# Shaping a minibinder for a DUF6950 protein

A methionine sits on a helix of the target, a DUF6950 domain-containing protein from Paracoccaceae, offering a greasy side chain in a site that also holds three arginines. Here we follow a 69-residue minibinder as mutations change how it meets that surface. Nothing is measured: every structure is a prediction, and every statement about binding is inferred from those predictions.

Target, possibly one domain of the full protein: MTPLYVELNRWRRLTYRWGEADCVTLCADWCARCGWPDPAADLRLTYESMSECQRVTRFFSDPLAVVAPRMAAAGLALTAQPVAGDVGIVLQIAPGVTRPHAALCLGETWAVKETSGAVTAFRPQKVLAAWGVGYAHP

Starting binder: EEEEEEDNLSFEEFFKALENPEWAAKKYGVDLEKAKKLMKSESKAEMILKLMEAYEKGEFMKALKKLLQ

Predicted structure:
């Protein structure tokens, strides 16, 4: 069982909780598990709902302004060719779903923790940005 | 009889409306030109916040119409 598969199973067992176990904080957990400084350290437990997340972070109106400086401060580099284990911000993950999500790259698909608690893999129509995590598994 | 069921707005329909003013104008009966102007507003972040707060209270259409007046 690969570490990436283990992480997805960990996500599946978690209840969705804004500021604790949402798409942003879970992607940050993966980065930390892979040995990076926690890129979401200052965001954890600062919001408890969707509207508080927008008020505190502005993620839904400008996700790159939230995520990119924190990824840079943690030392993760942008990549134009994301591979399995990388993290990023994706859009249009399904017909009619256009809001930004933090997502974990599985290769051709990306995994998202949904507010329902489900972990689903999609082929997004757009990847706004992705960061190399350096995960390697044969 | 099911043309405007404000209480049945799904979480994803909320975001679809934010990104598709033409769809939202048809769906909710709001003025298309006002919807387009609102989406170009410098206060997009505050608009999204107000609509999210209203959605969480079940008052999305009331808040949307107020923003578009």
């Amino acid at each position: 069982m690969t570490p990436l598969y283990v992480e997805l199973n960990r996500w599946r067992r978690l209840t969705y909780r804004w500021g604790e176990a949402d798409c942003v904080t879970l992607c940050a957990d993966w980065c930390a598990r892979c040995g990076w400084p926690d890129p979401a350290a200052d965001l954890r437990l600062t919001y408890e709902s969707m509207s508080e997340c927008q008020r505190v972070t502005r993620f839904f109106s400008d996700p790159l302004a939230v995520v990119a400086p924190r990824m840079a401060a943690a030392g993760l580099a942008l990549t134009a060719q994301p591979v399995a284990g990388d993290v990023g911000i994706v859009l249009q993950i399904a017909p009619g779903v256009t809001r930004p999500h933090a997502a974990l790259c599985l290769g051709e698909t990306w995994a998202v923790k949904e507010t329902s608690g489900a972990v689903t893999a999609f082929r997004p129509q757009k990847v706004l940005a992705a960061w190399g995590v350096g995960y390697a598994h044969p | 009889e099911e043309e405007e069921e404000e209480d049945n707005l799904s979480f994803e329909e909320f975001f679809k409306a934010l990104e598709n003013p033409e769809w939202a104008a048809k769906k909710y009966g709001v003025d298309l030109e006002k919807a387009k102007k609102l989406m170009k507003s410098e206060s997009k972040a505050e608009m999204i916040l107000k609509l999210m707060e209203a959605y969480e209270k079940g008052e999305f259409m009331k808040a949307l119409k107020k923003l578009l007046q």

The binder makes contact through two helices. On helix 1, Phe11 and Phe15 lie against the target's Met50 and Arg99, and Glu12 forms a salt bridge with that arginine. Helix 4 also touches Met50 and covers target residues from Ser51 to Ser61. Mutations are always in the binder, and each mutant is compared with its parent, the best design so far.

1. A45V, M52V and E56Q all fall on helix 4. Ala45 hydrogen-bonds through its backbone to target Gln54, Met52 nestles among target Met50, Ser51, Gln54 and Phe60, and Glu56 hydrogen-bonds to target Ser51. The mutant is predicted to bind far worse. It has no reliable placement on the target, perhaps because valine, branched close to the backbone, suits helices poorly and lacks methionine's reach.

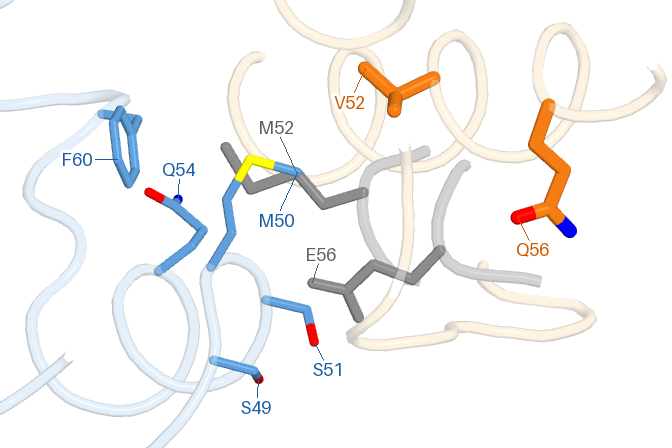
M52V and E56Q overlaid on the parent's pose, with old side chains gray, new ones orange, and target residues including Met50, Ser51 and Phe60 blue. Dashes in these pictures mark polar contacts in a single prediction; the discussion ignores those that don't recur across predictions.

2. A45G removes a methyl group beside target Gln54 and Arg58, while E46D shortens a glutamate with no steady target contact. The predicted effect is positive, and this becomes the parent. Gly45 keeps the backbone bond to Gln54, Asp46 forms a salt bridge with Arg58, and binder Glu19 gains a bond to the target's Arg99 backbone. Losing the methyl may make room for the new charge pair.

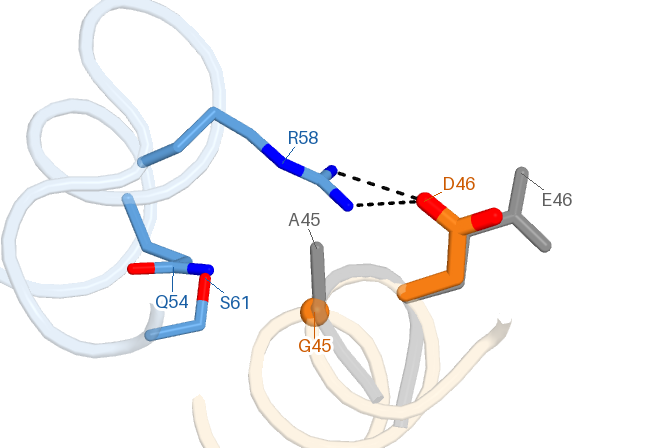
A45G and E46D with target Gln54, Arg58 and Ser61.

3. F11W and F14I alter two rings touching target Met50, G45H adds bulk beside target Gln54, and E53Y replaces a salt-bridge partner of target Arg55. This mutant comes out far behind in the prediction. Its contacts cannot be trusted, but crowding by tryptophan and histidine is a plausible cause, as is the missing charge.

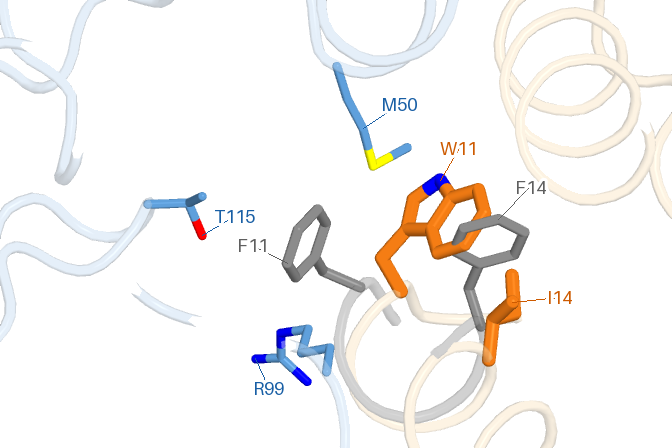
F11W and F14I overlaid on the parent's pose, near target Met50, Arg99 and Thr115.

4. F15L replaces the ring lying among target Met50, Phe60 and Arg99. G45A restores alanine beside target Gln54, and I48T changes a residue touching Gln54 and Ser61. Together they are expected to reduce affinity sharply, and no dependable complex emerges. Since the starting binder accommodates Ala45, suspicion falls on the hydrophobic surface lost at positions 15 and 48.

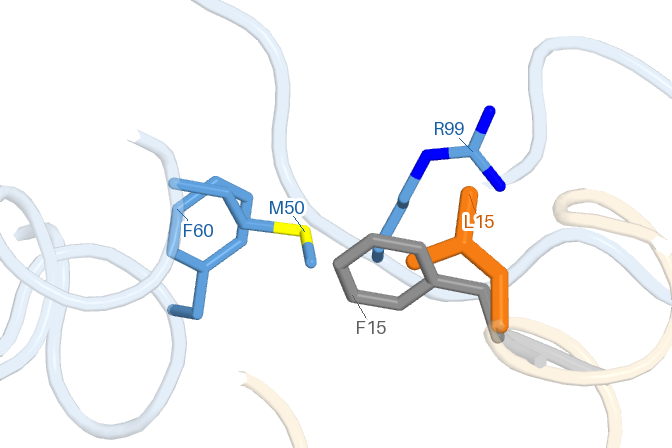
F15L overlaid on the parent's pose, among target Met50, Phe60 and Arg99.

5. F11H, E12D and E56F change, respectively, a contact with target Met50 and Thr115, the salt bridge to target Arg99, and the hydrogen bonds to target Ser51. The predicted effect is strongly negative, with the binder's position unresolved. Phenylalanine cannot reproduce glutamate's hydrogen bonds, which may account for part of the loss.

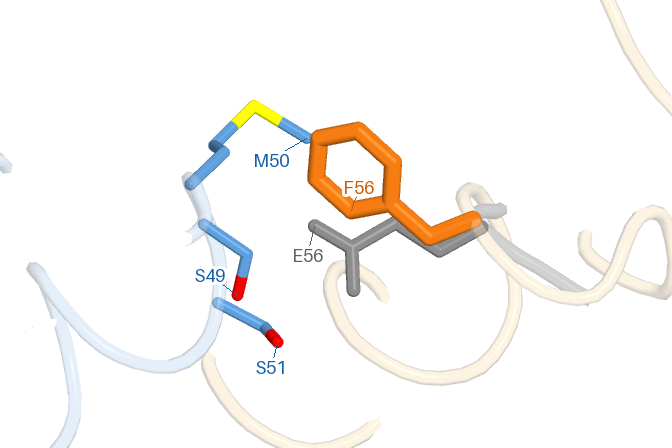
E56F overlaid on the parent's pose, beside target Ser49, Met50 and Ser51.

6. F15Y adds a hydroxyl to the ring against target Phe60. E19R and E56M replace glutamates that bond to the target backbone, the former at Thr98 and Arg99, the latter at Ser51. The combination is predicted to impair binding severely and yields no credible arrangement. Backbone NH groups need hydrogen-bond acceptors, a role that arginine and methionine probably cannot fill.

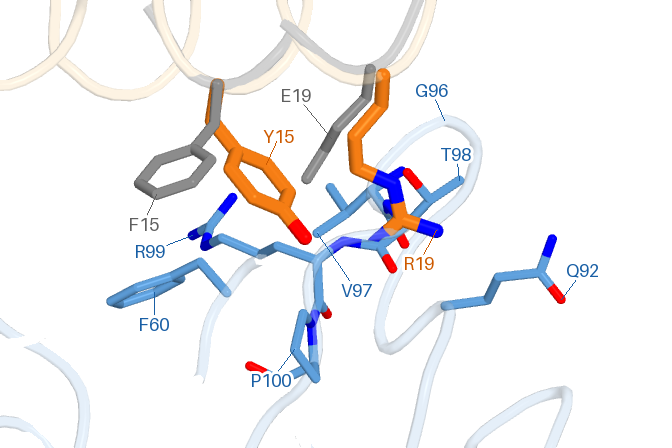
F15Y and E19R overlaid on the parent's pose, with target Phe60, Thr98 and Arg99.

7. E12K reverses the charge paired with target Arg99. I48H and L49F put rings where aliphatic side chains meet the target, Ile48 at Gln54 and Ser61, and Leu49 at Ser51, Gln54 and Arg55. In the prediction, the mutant comes out well behind. It finds no clear seat, possibly because lysine repels the arginine while the rings fit awkwardly.

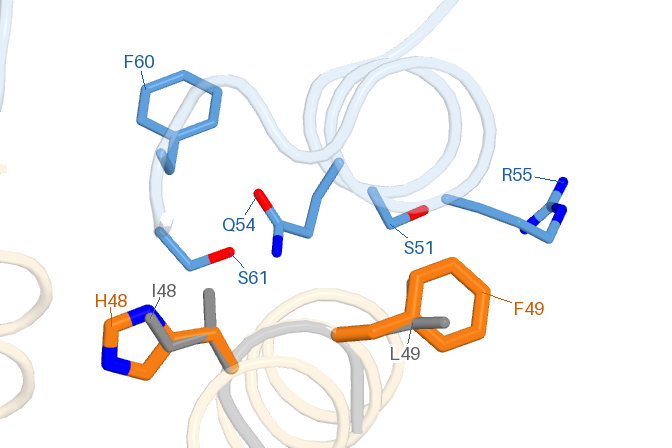
L49F and I48H overlaid on the parent's pose, with target Gln54, Arg55 and Ser61.

8. E12K again replaces the partner of target Arg99, now accompanied only by F14M, at a contact with target Met50. This pair is also predicted to bind much worse, without a trustworthy pose. The repeated charge reversal strengthens the case for repulsion, although the methionine could contribute.

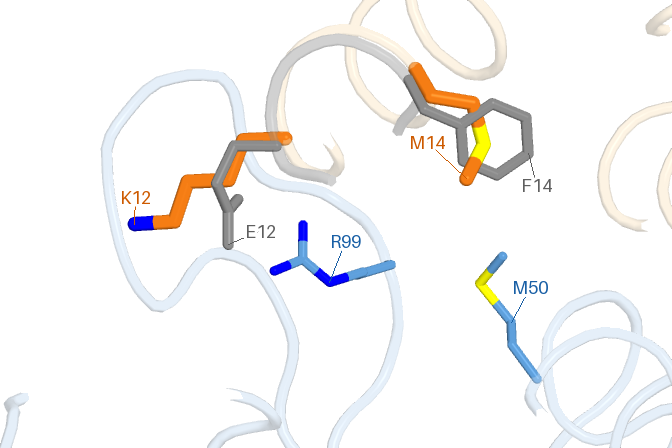
F14M and E12K overlaid on the parent's pose, near target Met50 and Arg99.

9. E12R puts a different positive residue in place of the acid facing target Arg99, while F14L and F15Y alter two rings on target Met50. A large negative effect is predicted, and the docking is uncertain. Arginine opposite arginine fits the repulsion argument, and tyrosine's hydroxyl may be costly to bury.

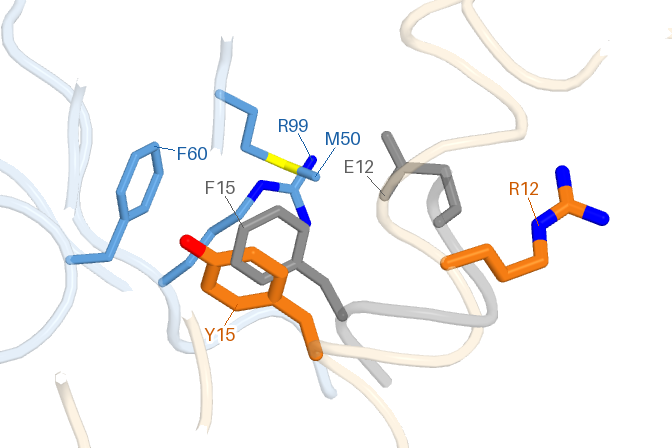
F15Y and E12R overlaid on the parent's pose, with target Met50, Phe60 and Arg99.

10. F11E and L49E turn hydrophobic residues into acids: Phe11 touches target Met50 and Thr115, and Leu49 touches target Ser51, Gln54 and Arg55. E19N changes the residue bonded to the target's Thr98 and Arg99 backbone. The set is expected to enhance affinity and is carried forward. Glu11 forms a salt bridge with Arg99 and a hydrogen bond with Thr115, Glu49 pairs with Arg55, and Asn19 keeps the Thr98 bond. Glutamate probably suits these spots because its stem still packs while its tip meets a positive charge.

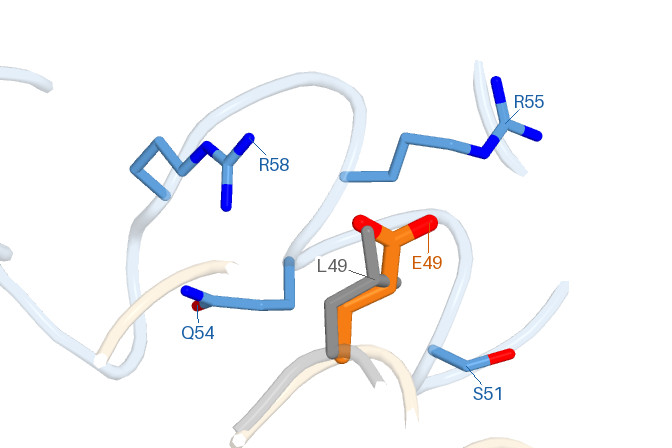
L49E with target Ser51, Gln54, Arg55 and Arg58.

11. K16P replaces a lysine resting on target Val97, D46P replaces the partner of target Arg58, and E56Q neutralizes the acid bonded to target Met50 and Ser51. Binding is predicted to be far worse, with no convincing complex. Proline lacks the backbone NH that helices use for hydrogen bonding, so either contact helix may be distorted.

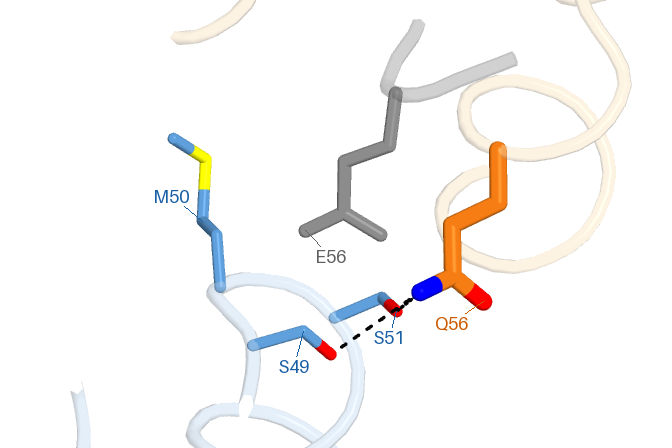
E56Q beside target Ser49, Met50 and Ser51.

12. L9P, in a loop, and K44R, on helix 4, change residues without steady target contacts, while F14L trims a ring touching target Met50. The mutant comes out ahead in the prediction and takes over as parent. Arg44 hydrogen-bonds to the backbone of target Ser61, and binder Ile48 regains a contact with target Phe60. Leu14 only grazes Met50, binder Tyr55 loses touch with it, and Pro9 stays off the interface. The new bond may outweigh the lighter packing, though no mutation is tested alone.

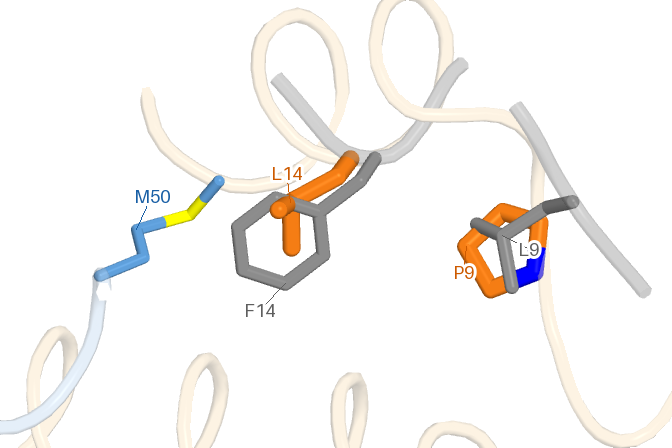
F14L and L9P, with target Met50.

13. E1Q, M39Y, M47F and L68I lie at the binder's N-terminus and on helices 3, 4 and 5, and none of the old residues consistently touches the target. They are predicted to improve binding, so all four are kept. The new side chains make no steady target contact either. Binder Leu14 and Tyr55 now settle against target Met50 as Glu11 leaves it. A subtle repacking of the binder is possible, but the contacts offer no direct explanation.

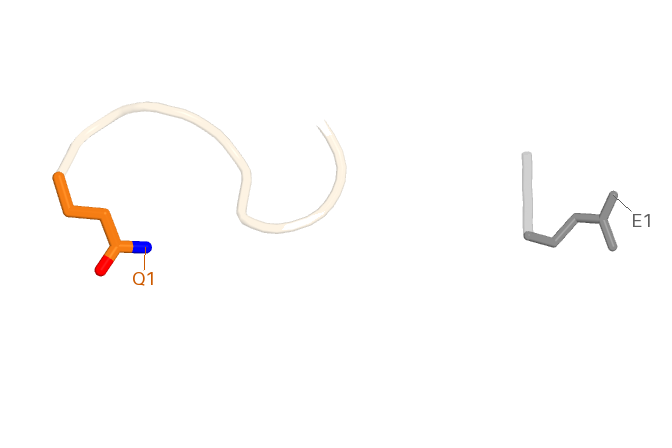
E1Q, with the old binder overlaid on the new pose and no target residue close enough to draw.

14. L14F restores a ring at target Met50, and N20S changes a loop residue that brushes target Gly96. I48V shortens a contact with target Gln54, Phe60 and Ser61, and E56K reverses the charge bonded to target Met50 and Ser51. These mutations are expected to reduce affinity greatly, leaving no reliable pose. Earlier parents carry Phe14, so likelier culprits are the smaller valine and a lysine unable to accept Glu56's hydrogen bonds.

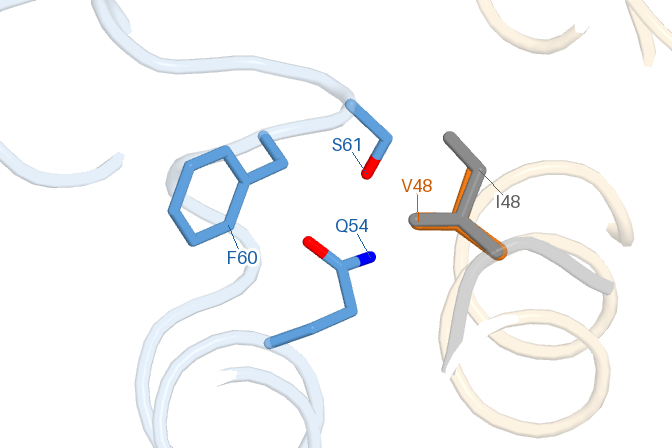
I48V with target Gln54, Phe60 and Ser61.

15. F15W enlarges the ring among target Met50, Phe60 and Arg99, R44F replaces the side chain bonded to target Ser61, and E49D shortens an acid that now pairs with both target Arg55 and Arg58. The prediction puts this mutant far behind, its placement unclear. Tryptophan may be too large, and phenylalanine cannot supply arginine's hydrogen bond.

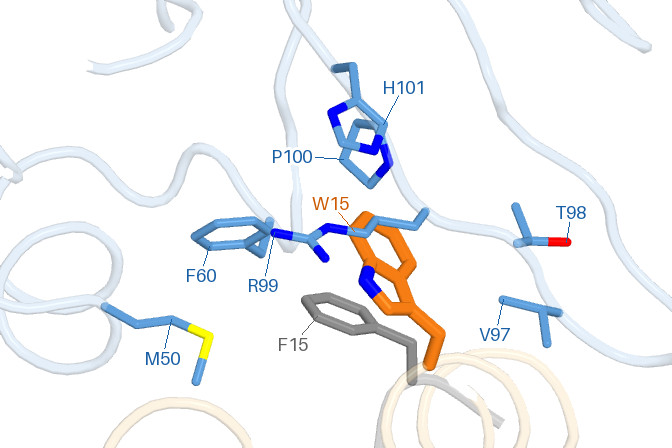
F15W overlaid on the parent's pose, among target residues including Met50, Phe60 and Arg99.

16. F15G removes that same ring entirely, K16L changes a contact with target Gly96 and Val97, and E56D shortens the acid at target Met50 and Ser51. The predicted effect is strongly negative. The binder shifts: Gly15 scarcely reaches Met50, Leu16 has no steady partner, Asp56 turns to target Arg55, and binder Glu11 loses target Arg99 and Thr115. The ring and the longer acid may both help hold the helices in register.

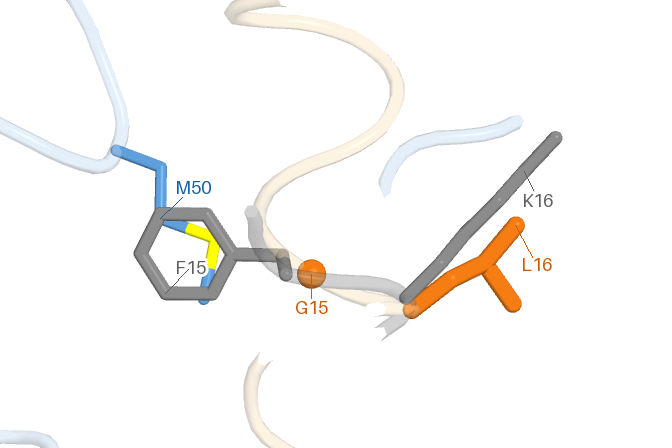
F15G and K16L with target Met50, the old binder overlaid on the new pose.

17. E11K reverses the charge facing target Arg99 and Thr115, F15V shrinks the contact with target Met50, Phe60 and Arg99, and E49D shortens the link to target Arg55 and Arg58. The trio is predicted to impair binding badly. No well-defined complex appears, plausibly because Arg99 now faces a like charge and also loses the ring it rests against.

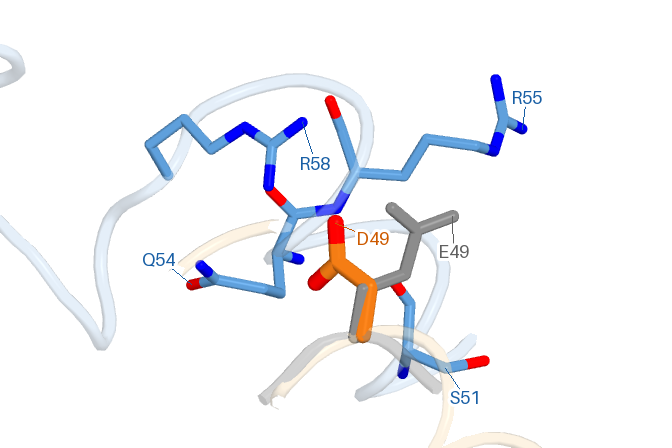
E49D overlaid on the parent's pose, near target Gln54, Arg55 and Arg58.

18. E11D and E49D shorten the acids paired with the target's three arginines, F15N puts a small amide in place of the ring at target Met50 and Phe60, and E53K changes a residue just grazing target Ser51. The mutant is predicted to bind much worse. In a displaced pose, Asn15 touches Met50 and bonds to target Arg99 but misses Phe60, Asp11 loses Arg99, and Asp49 holds target Arg58 but not Arg55. New polar contacts apparently cannot make up for lost reach and packing.

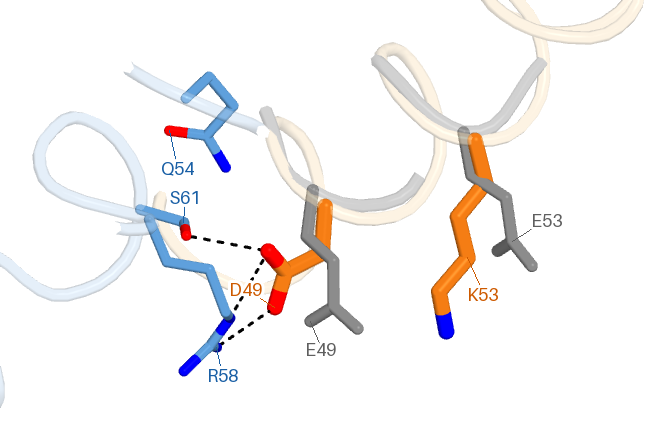
E49D and E53K with target Gln54, Arg58 and Ser61, the old binder overlaid on the new pose.

19. E11D, L14Q, F15Y and K16N rework helix 1. On the target, Glu11 holds Arg99 and Thr115, Leu14 and Phe15 share Met50, and Lys16 touches Gly96 and Val97. The result comes out far behind in the prediction. The binder moves, leaving Tyr15 against target Thr98, Asp11 and Gln14 with glancing contacts, and Asn16 with no steady one. This more polar face probably makes a poor cover for Met50 and Phe60.

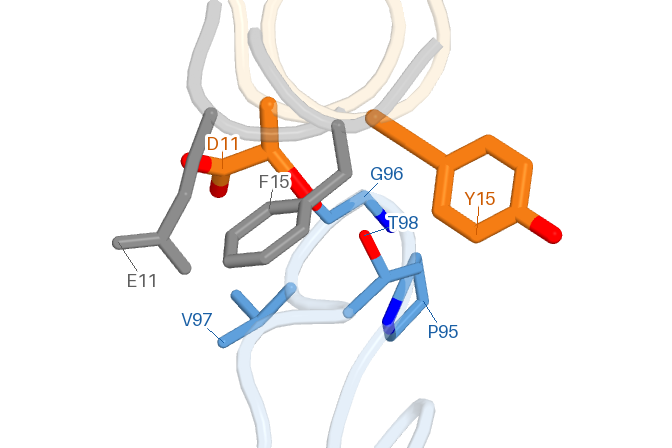
E11D and F15Y with target Pro95 through Thr98, the old binder overlaid on the new pose.

The best design is mutant 13, which inherits the mutations of mutants 2, 10 and 12. It is predicted to bind far better than the starting binder, with a confidently modelled interface.

Final binder: QEEEEEDNPSEEELFKALNNPEWAAKKYGVDLEKAKKLYKSESRGDFIEKLMEAYEKGEFMKALKKLIQ

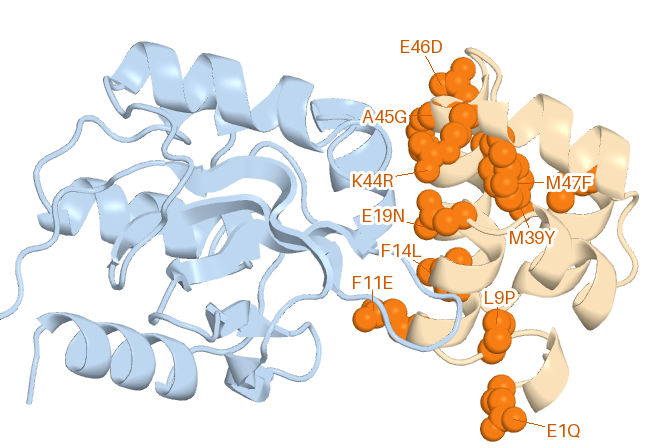
The final complex, with the target pale blue, the binder pale orange, and side chains that differ from the start as orange spheres.

For this target, the predictions favor a hydrophobic center surrounded by well-placed polar groups. The binder's Phe15 and Met52 cover both target Met50 and Phe60, helped by Leu14 and Tyr55 on the methionine and Ile48 on the phenylalanine. Every mutant that changes Phe15, Ile48 or Met52 falls far behind. Other mutations always accompany those changes, so their individual importance remains an inference.

Around that center, the predictions favor acids facing the target's arginines: Glu11 for Arg99, Asp46 for Arg58, and Glu49 for Arg55 and Arg58. Length seems to matter as well as charge, since aspartate at binder positions 11, 49 and 56 appears only in losing mutants. The target's backbone offers further footholds, taken by Glu56 at Met50 and Ser51, Asn19 at Thr98, and Arg44 at Ser61. Binder position 45, close against target Gln54 and Arg58, appears best kept small, as glycine.

The same predictions argue against positive charges at binder positions 11 and 12, prolines at 16 and 46 in the contact helices, and any of the tested replacements for Glu56. They also favor leaving phenylalanine at position 15, where no larger, smaller or more polar side chain features in a mutant that comes out ahead.